# Reading the interface of a DUF3263 minibinder

The target was a DUF3263 domain-containing protein from Mycobacteriales.

Target sequence: MRDTVPNNLDQAILTFGQAWWRYGGGSDEDIYVEFGMSARSYFERLRALLDGQAGASLDEQTRGQMHAICLRRLH

Starting minibinder: SEELDAALARLEELFDSEDLDNIQRAIREFNASGKKKSEAEIREQAARILEALGEPDDREKGEAVFRWVLIRHRFHRARYGGKTMEERVAEARQ

Predicted structure:
Amino acid sequence: MRDTVPNNLDQAILTFGQAWWRYGGGSDEDIYVEFGMSARSYFERLRALLDGQAGASLDEQTRGQMHAICLRRLH
Amino acid sequence: SEELDAALARLEELFDSEDLDNIQRAIREFNASGKKKSEAEIREQAARILEALGEPDDREKGEAVFRWVLIRHRFHRARYGGKTMEERVAEARQ
């Protein structure tokens, strides 16, 4: 079994998004420090998670607001 | 940060996306305690990462991972001083 606990990286991406969406989604530097990836990479991965099965477990309002942050930060 | 960007670019030259994800997960776990790590602990972490990737003897990859762990740890300490993510969010609410 590749990961019997939620994928730690994917879950961390979601948890960070849930913590920070009210504050713009996290600064570029915070994202680099937390994940070692660019903001673009982070928000692309977050958007994919929100659109998939992992996102279905989130309350709809939170999922929608996090998705809106992704679109804003990717534009 | 230019320093982070350069170190990341080096890793992207040497590792595929799957290996990069594994490296980033390991570093997140390493930094999660909020405890300051010695240079010896950082070098040991880099060695553990390379062993897990099947690359224990690749000097070029080893140096790149060591530098990345060092920079990531140093920046994490400087930016957060050992605070957890929950503590940082609580501060932002104020």

Every structure and outcome described here came from computation, and none was measured at the bench.

## 1. R28V and W68Y

With R28V and W68Y, predicted binding improved greatly over the starting design. On binder helix 2, R28 had formed a salt bridge with target E34 and rested against A12 and F35. Valine kept only the F35 contact. On helix 4, W68 had leaned on target G36, whereas tyrosine just grazed F35 and G36.

A compact hydrophobic side chain may have suited the target's F35 ring better than a long, charged one, though neither mutation was tested alone. Both were carried forward, making this variant the current lead.

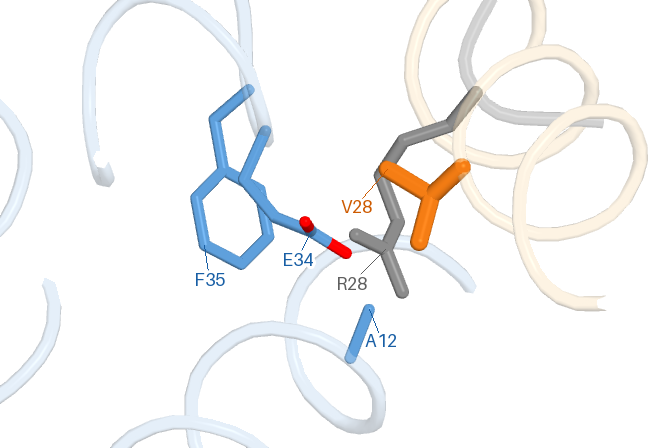
R28V beside target A12, E34 and F35, with the old side chain in gray, the new one in orange and the target's residues in blue. The close-ups each come from a single predicted structure, whose polar contacts are dashed; the discussion ignores those that don't recur across predictions.

## 2. D21Q and V89Y

Predicted affinity fell far below the current lead's with D21Q and V89Y. Binder D21, on helix 2, had made a salt bridge with target R45 and a hydrogen bond to N7, while V89, on helix 5, had sat against target A19 and W20. The variant could not be placed reliably on the target, so lost charge and added bulk were only possible explanations. It was set aside.

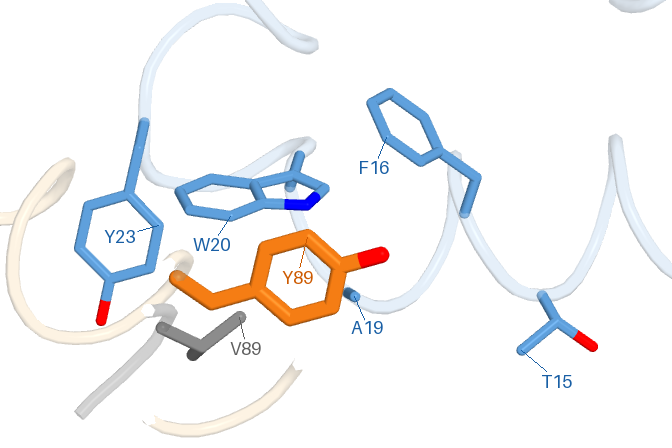
V89Y near target A19, W20 and Y23, with the variant laid onto the earlier design's pose.

## 3. S1L and V28I

Binding-wise, the S1L and V28I variant was predicted to be severely impaired. At the binder's N-terminus, a backbone hydrogen bond to target Y32 gave way to leucine packing. Isoleucine reached target A12 as well as F35, and binder D21 lost its hydrogen bond to target N7. With other contacts gained along helix 4, these changes did not readily explain so large a drop. Neither mutation was kept.

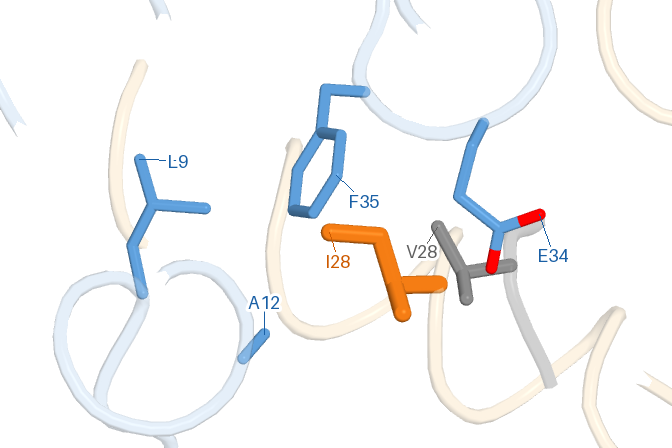
V28I among target L9, A12, E34 and F35.

## 4. L4M and D21Y

For modelled binding to the target, L4M with D21Y was very harmful, and the pair was dropped. On binder helix 1, methionine lay against target Y32 as leucine had. Tyrosine at position 21 touched target N7 and L9 and hydrogen-bonded to D10 and R45, but the salt bridge to R45 was gone. Neutral hydrogen bonds may have been a poor substitute for that charge pair.

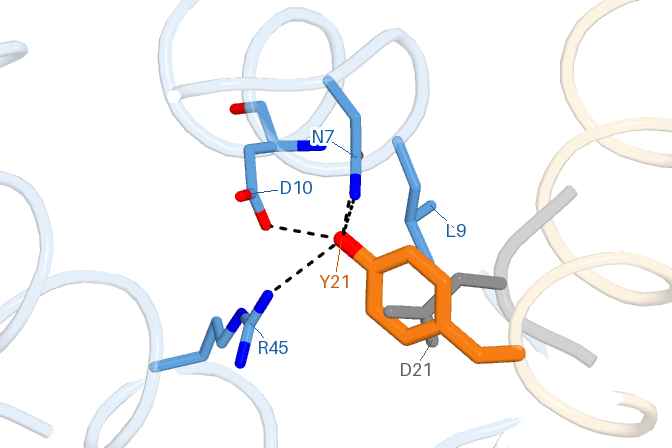
D21Y with target N7, L9, D10 and R45.

## 5. Y68N and R72N

The Y68N and R72N variant was predicted to bind the target far worse. From helix 4, binder R72 had hydrogen-bonded to the backbone of target E34 and lain across F35 and G36. In the variant, the binder shifted and both asparagines bonded to target Y32 instead, while binder S1 and D5 lost their bonds to it. The shorter side chains perhaps could not hold the original arrangement. The current lead stayed.

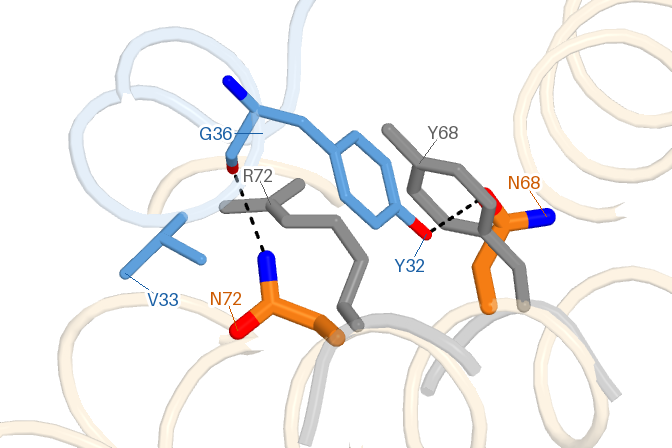
R72N and Y68N near target Y32, V33 and G36, with the old binder laid onto the new pose.

## 6. F75L and R93A

With F75L and R93A, computed binding held about steady. Both positions sat at the fringe of the interface: binder residue 75, on helix 4, skimmed target V33 before and after, and residue 93, on helix 5, did the same at target Y23. A faint contact with target Y32 disappeared, as did the salt bridge from binder R79 to target E29, at no evident net cost. The current lead was unchanged.

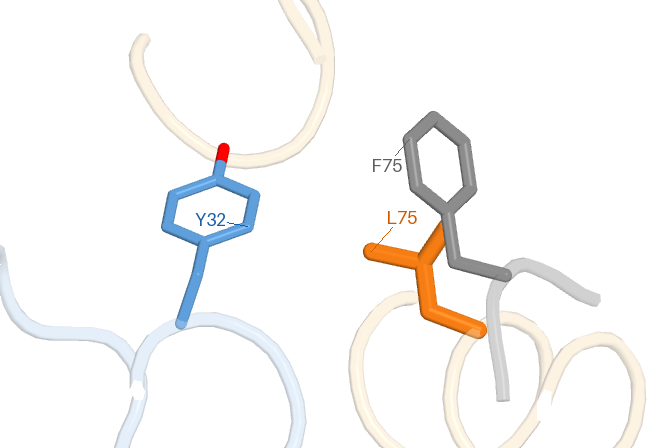
F75L next to target Y32.

## 7. R72A and A92G

R72A and A92G left predicted affinity sharply diminished, and neither was retained. Alanine could not supply the side-chain hydrogen bond that binder R72 had given the target backbone. Glycine removed the methyl group that A92, on helix 5, had tucked against target W20 and Y23, and glycine also tends to loosen helices. Either could have mattered, but there was no trustworthy model of the complex to check.

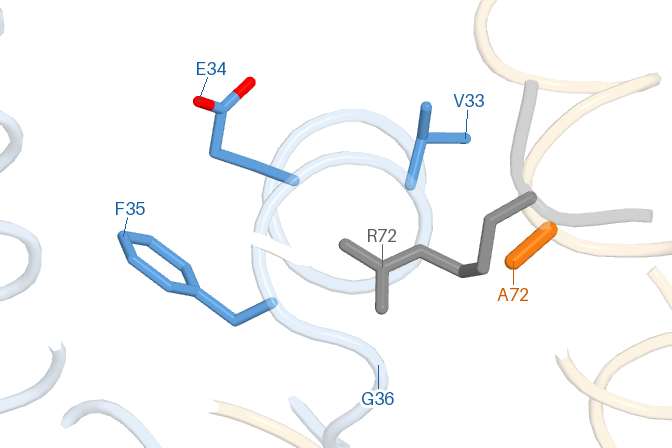
R72A alongside target V33, E34, F35 and G36.

## 8. D21L and F75L

In terms of predicted binding, the D21L and F75L variant was badly impaired. Leucine at binder position 21 only brushed target L9 and R45, with no salt bridge and no hydrogen bond to N7, while L75 again skimmed target V33. F75L had been tolerated in variant 6, albeit with a different partner, which hinted that losing the aspartate was the costlier change. The pair was discarded.

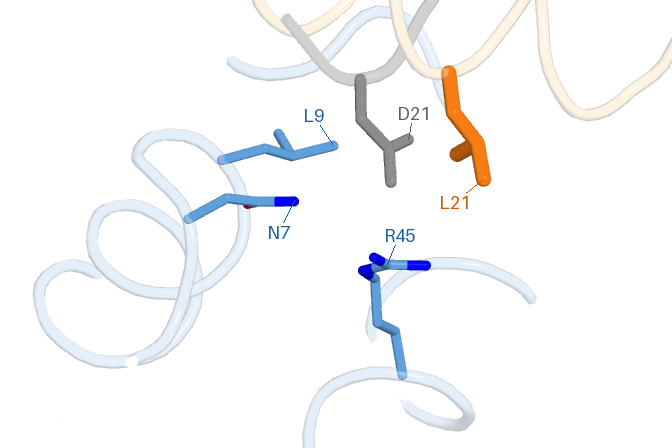
D21L facing target N7, L9 and R45.

## 9. R72V and R88P

R72V with R88P did great harm to predicted binding and went no further. On helix 5, binder R88 had rested on target W20 and formed a salt bridge with E34, the same residue whose backbone R72 held. No dependable bound structure emerged. Removing both arginines plausibly released target E34 from two directions, and proline may also have distorted the helix.

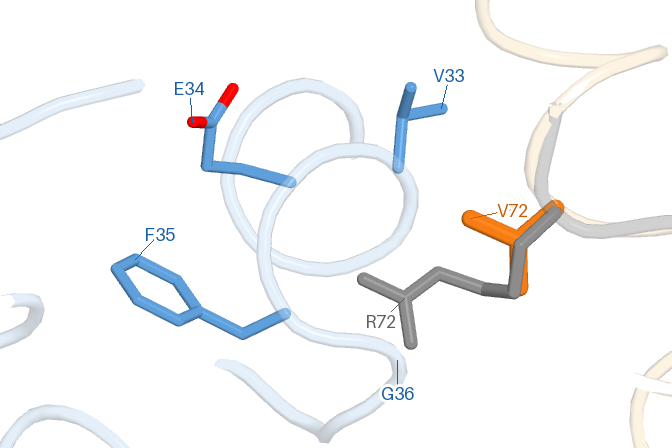
R72V near target V33, E34, F35 and G36, with the variant superimposed on the earlier design's pose.

## 10. D21E and R79N

Here was the verdict on D21E and R79N: the variant was expected to bind far worse than the current lead. On helix 4, binder R79 had paired with the acidic target residues E29 and D30, which neutral asparagine could not do. Glutamate preserved the charge at position 21 but held it one carbon farther out. The binder's placement was too uncertain to show what either did, and both were rejected.

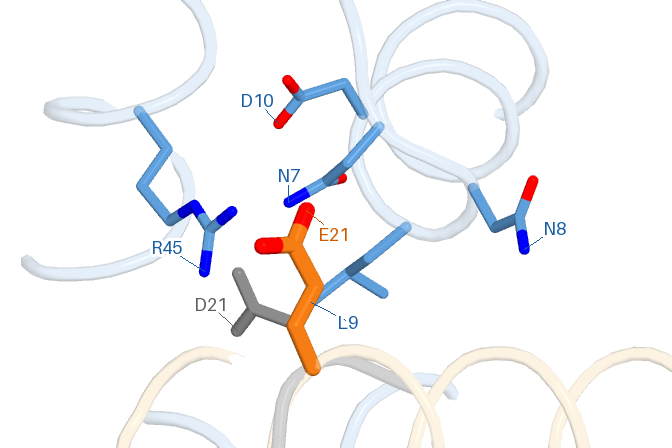
D21E near target N7, L9 and R45, with the variant overlaid on the earlier design's pose.

## 11. R72F and A92F

With R72F and A92F, modelled binding deteriorated steeply, leaving the current lead in place. Phenylalanine at binder position 72 offered no side-chain donor for the backbone of target E34. At position 92, it may have crowded target W20 and Y23, where alanine had fitted. Both ideas remained inferences, since the prediction settled on no convincing binding mode.

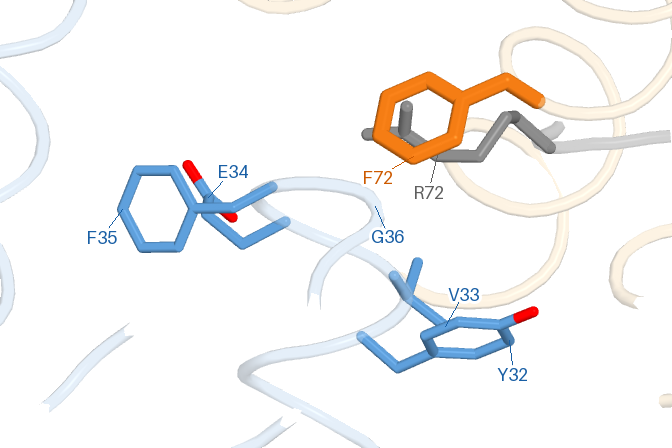
R72F beside the target stretch from Y32 to G36.

## 12. N22L and R79N

Computed affinity was much diminished by N22L and R79N, so neither was adopted. Binder N22, on helix 2, had made only glancing contact with target N8, and the new contacts could not be determined reliably. This second poor result with R79N fitted a need for positive charge near target E29 and D30, although that mutation had a partner both times.

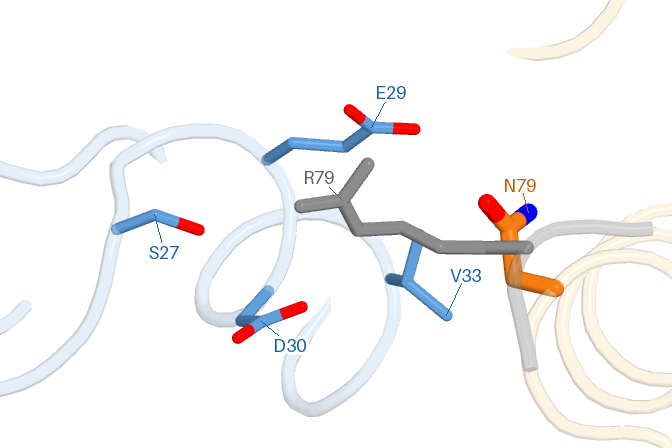
R79N with target S27, E29, D30 and V33.

## 13. L4M and L8K

Binding-wise, the L4M and L8K variant was predicted to be improved. Methionine preserved the packing against target Y32. Farther along helix 1, binder L8 had scarcely reached target G36, but lysine lay against it and hydrogen-bonded to its backbone. That added bond may have helped, even as binder D21 lost its bond to target N7, but the two mutations were not separated. Both went into the current lead.

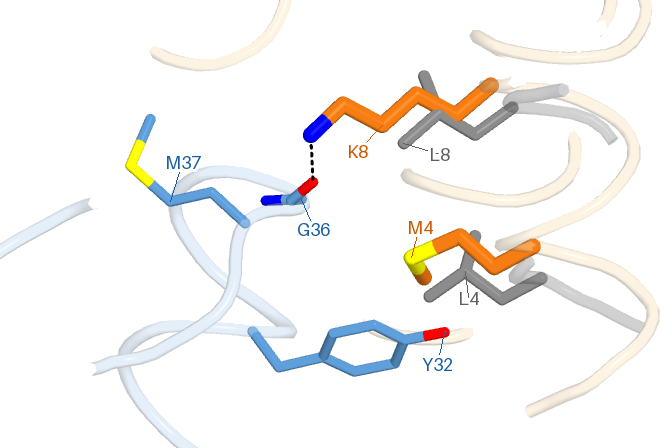
L4M and L8K near target Y32, G36 and M37.

## 14. D5F and V89W

For predicted binding, D5F with V89W was highly damaging. On helix 1, binder D5 had hydrogen-bonded to target Y32, which phenylalanine did only through its backbone. Tryptophan retained valine's contacts with target A19 and W20, adding Y23 and a bond to the A19 backbone. However, binder M85 lost its hold on target F16 and A19, suggesting that the large ring gained contacts at a neighbour's expense. Neither mutation stayed.

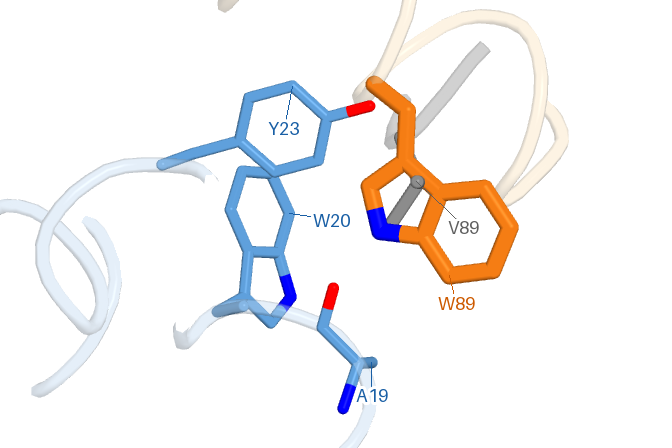
V89W against target A19, W20 and Y23.

## 15. R25A and R93A

The R25A and R93A variant was expected to bind the target better, and it became the current lead. On helix 2, binder R25 had spread across target N7, N8, L9 and A12. Alanine touched only N8 and L9, and binder D21 regained its hydrogen bond to target N7. Shortening residue 93 left little contact with target Y23.

Trimming a bulky, positive side chain may have let D21 settle beside target R45. R93A had been part of a neutral pair in variant 6, but on a different lead, so the credit remained shared.

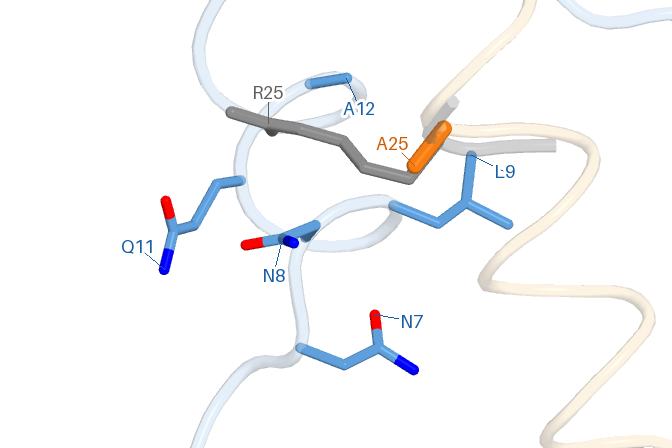
R25A beside target N7, N8, L9 and A12.

## 16. Y80D and R88S

With Y80D and R88S, predicted binding deteriorated versus the current lead. On helix 4, binder Y80 had hydrogen-bonded to target D30 and covered V33, whereas aspartate found no lasting contact. Serine at position 88 still touched target W20 but gave up the salt bridge to E34. Together they made the binder more negative opposite an acidic surface, a likely mismatch, and both were left behind.

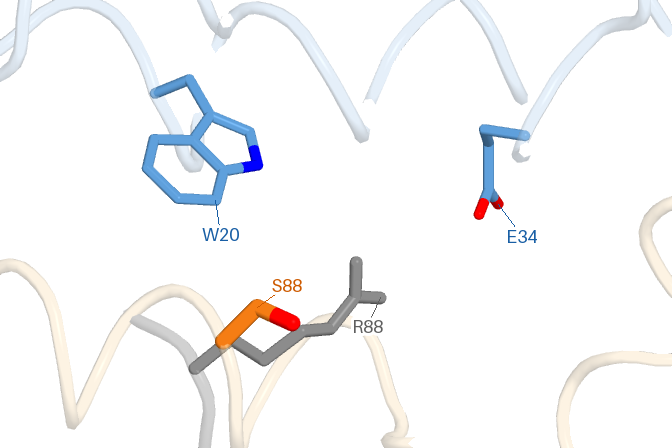
R88S with target W20 and E34.

## 17. M85W and V89S

M85W and V89S lowered modelled affinity by a wide margin and were not kept. On helix 5, binder M85 had nestled against target F16, A19 and W20. Tryptophan kept F16 but traded the other two for T15, E34 and F35, with a hydrogen bond to E34. Serine at position 89 hardly met target A19 and W20. The likely cost was poorer coverage of that hydrophobic patch from both positions.

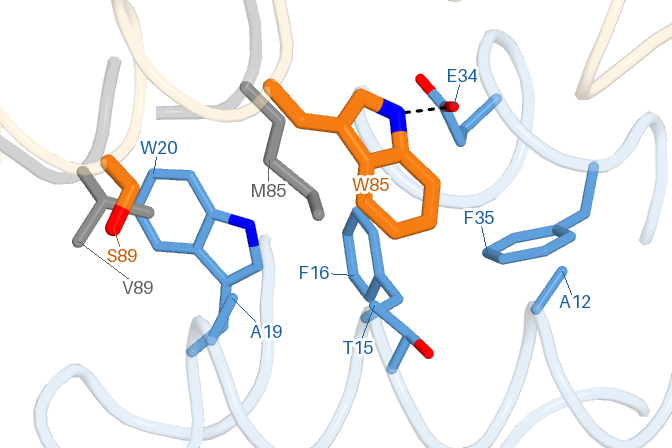
M85W and V89S among target T15, F16, A19, W20, E34 and F35.

## What the predictions favored

The best design was variant 15, which carried L4M, L8K, R25A, R28V, W68Y and R93A and was predicted to bind far better than the start.

Final sequence: SEEMDAAKARLEELFDSEDLDNIQAAIVEFNASGKKKSEAEIREQAARILEALGEPDDREKGEAVFRYVLIRHRFHRARYGGKTMEERVAEAAQ

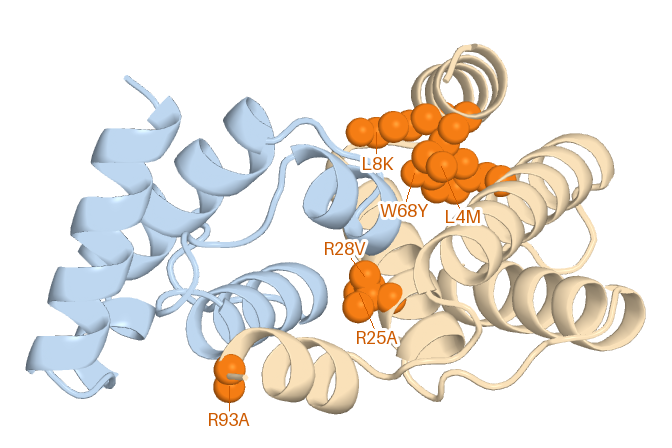
The whole final complex, with the target in pale blue, the binder in pale orange and the side chains that differ from the start as orange spheres.

Because mutations came in pairs, preferences at single positions were inferences. On binder helix 2, the predictions favored aspartate at position 21, opposite target R45. Every variant that replaced it fared far worse, even with glutamate. Nearby, they favored compact nonpolar residues: A25 against target N8 and L9, and V28 against target F35.

Along the target stretch from E29 to G36, they favored long side chains able to donate hydrogen bonds, many of them positive. Binder R72 and K8 held the target backbone, R79 and Y80 engaged target D30, and H76 and R88 engaged target E34. Binder M4 and D5 added packing and a hydrogen bond at target Y32.

Against the target's hydrophobic patch of F16, A19, W20 and Y23, they favored the modestly sized nonpolar binder residues M85, V89 and A92. The changes to avoid, by these predictions, were putting aromatic rings at those three positions, stripping away their nonpolar contacts, replacing binder D21 or R72, and removing positive charge opposite the target's acidic residues.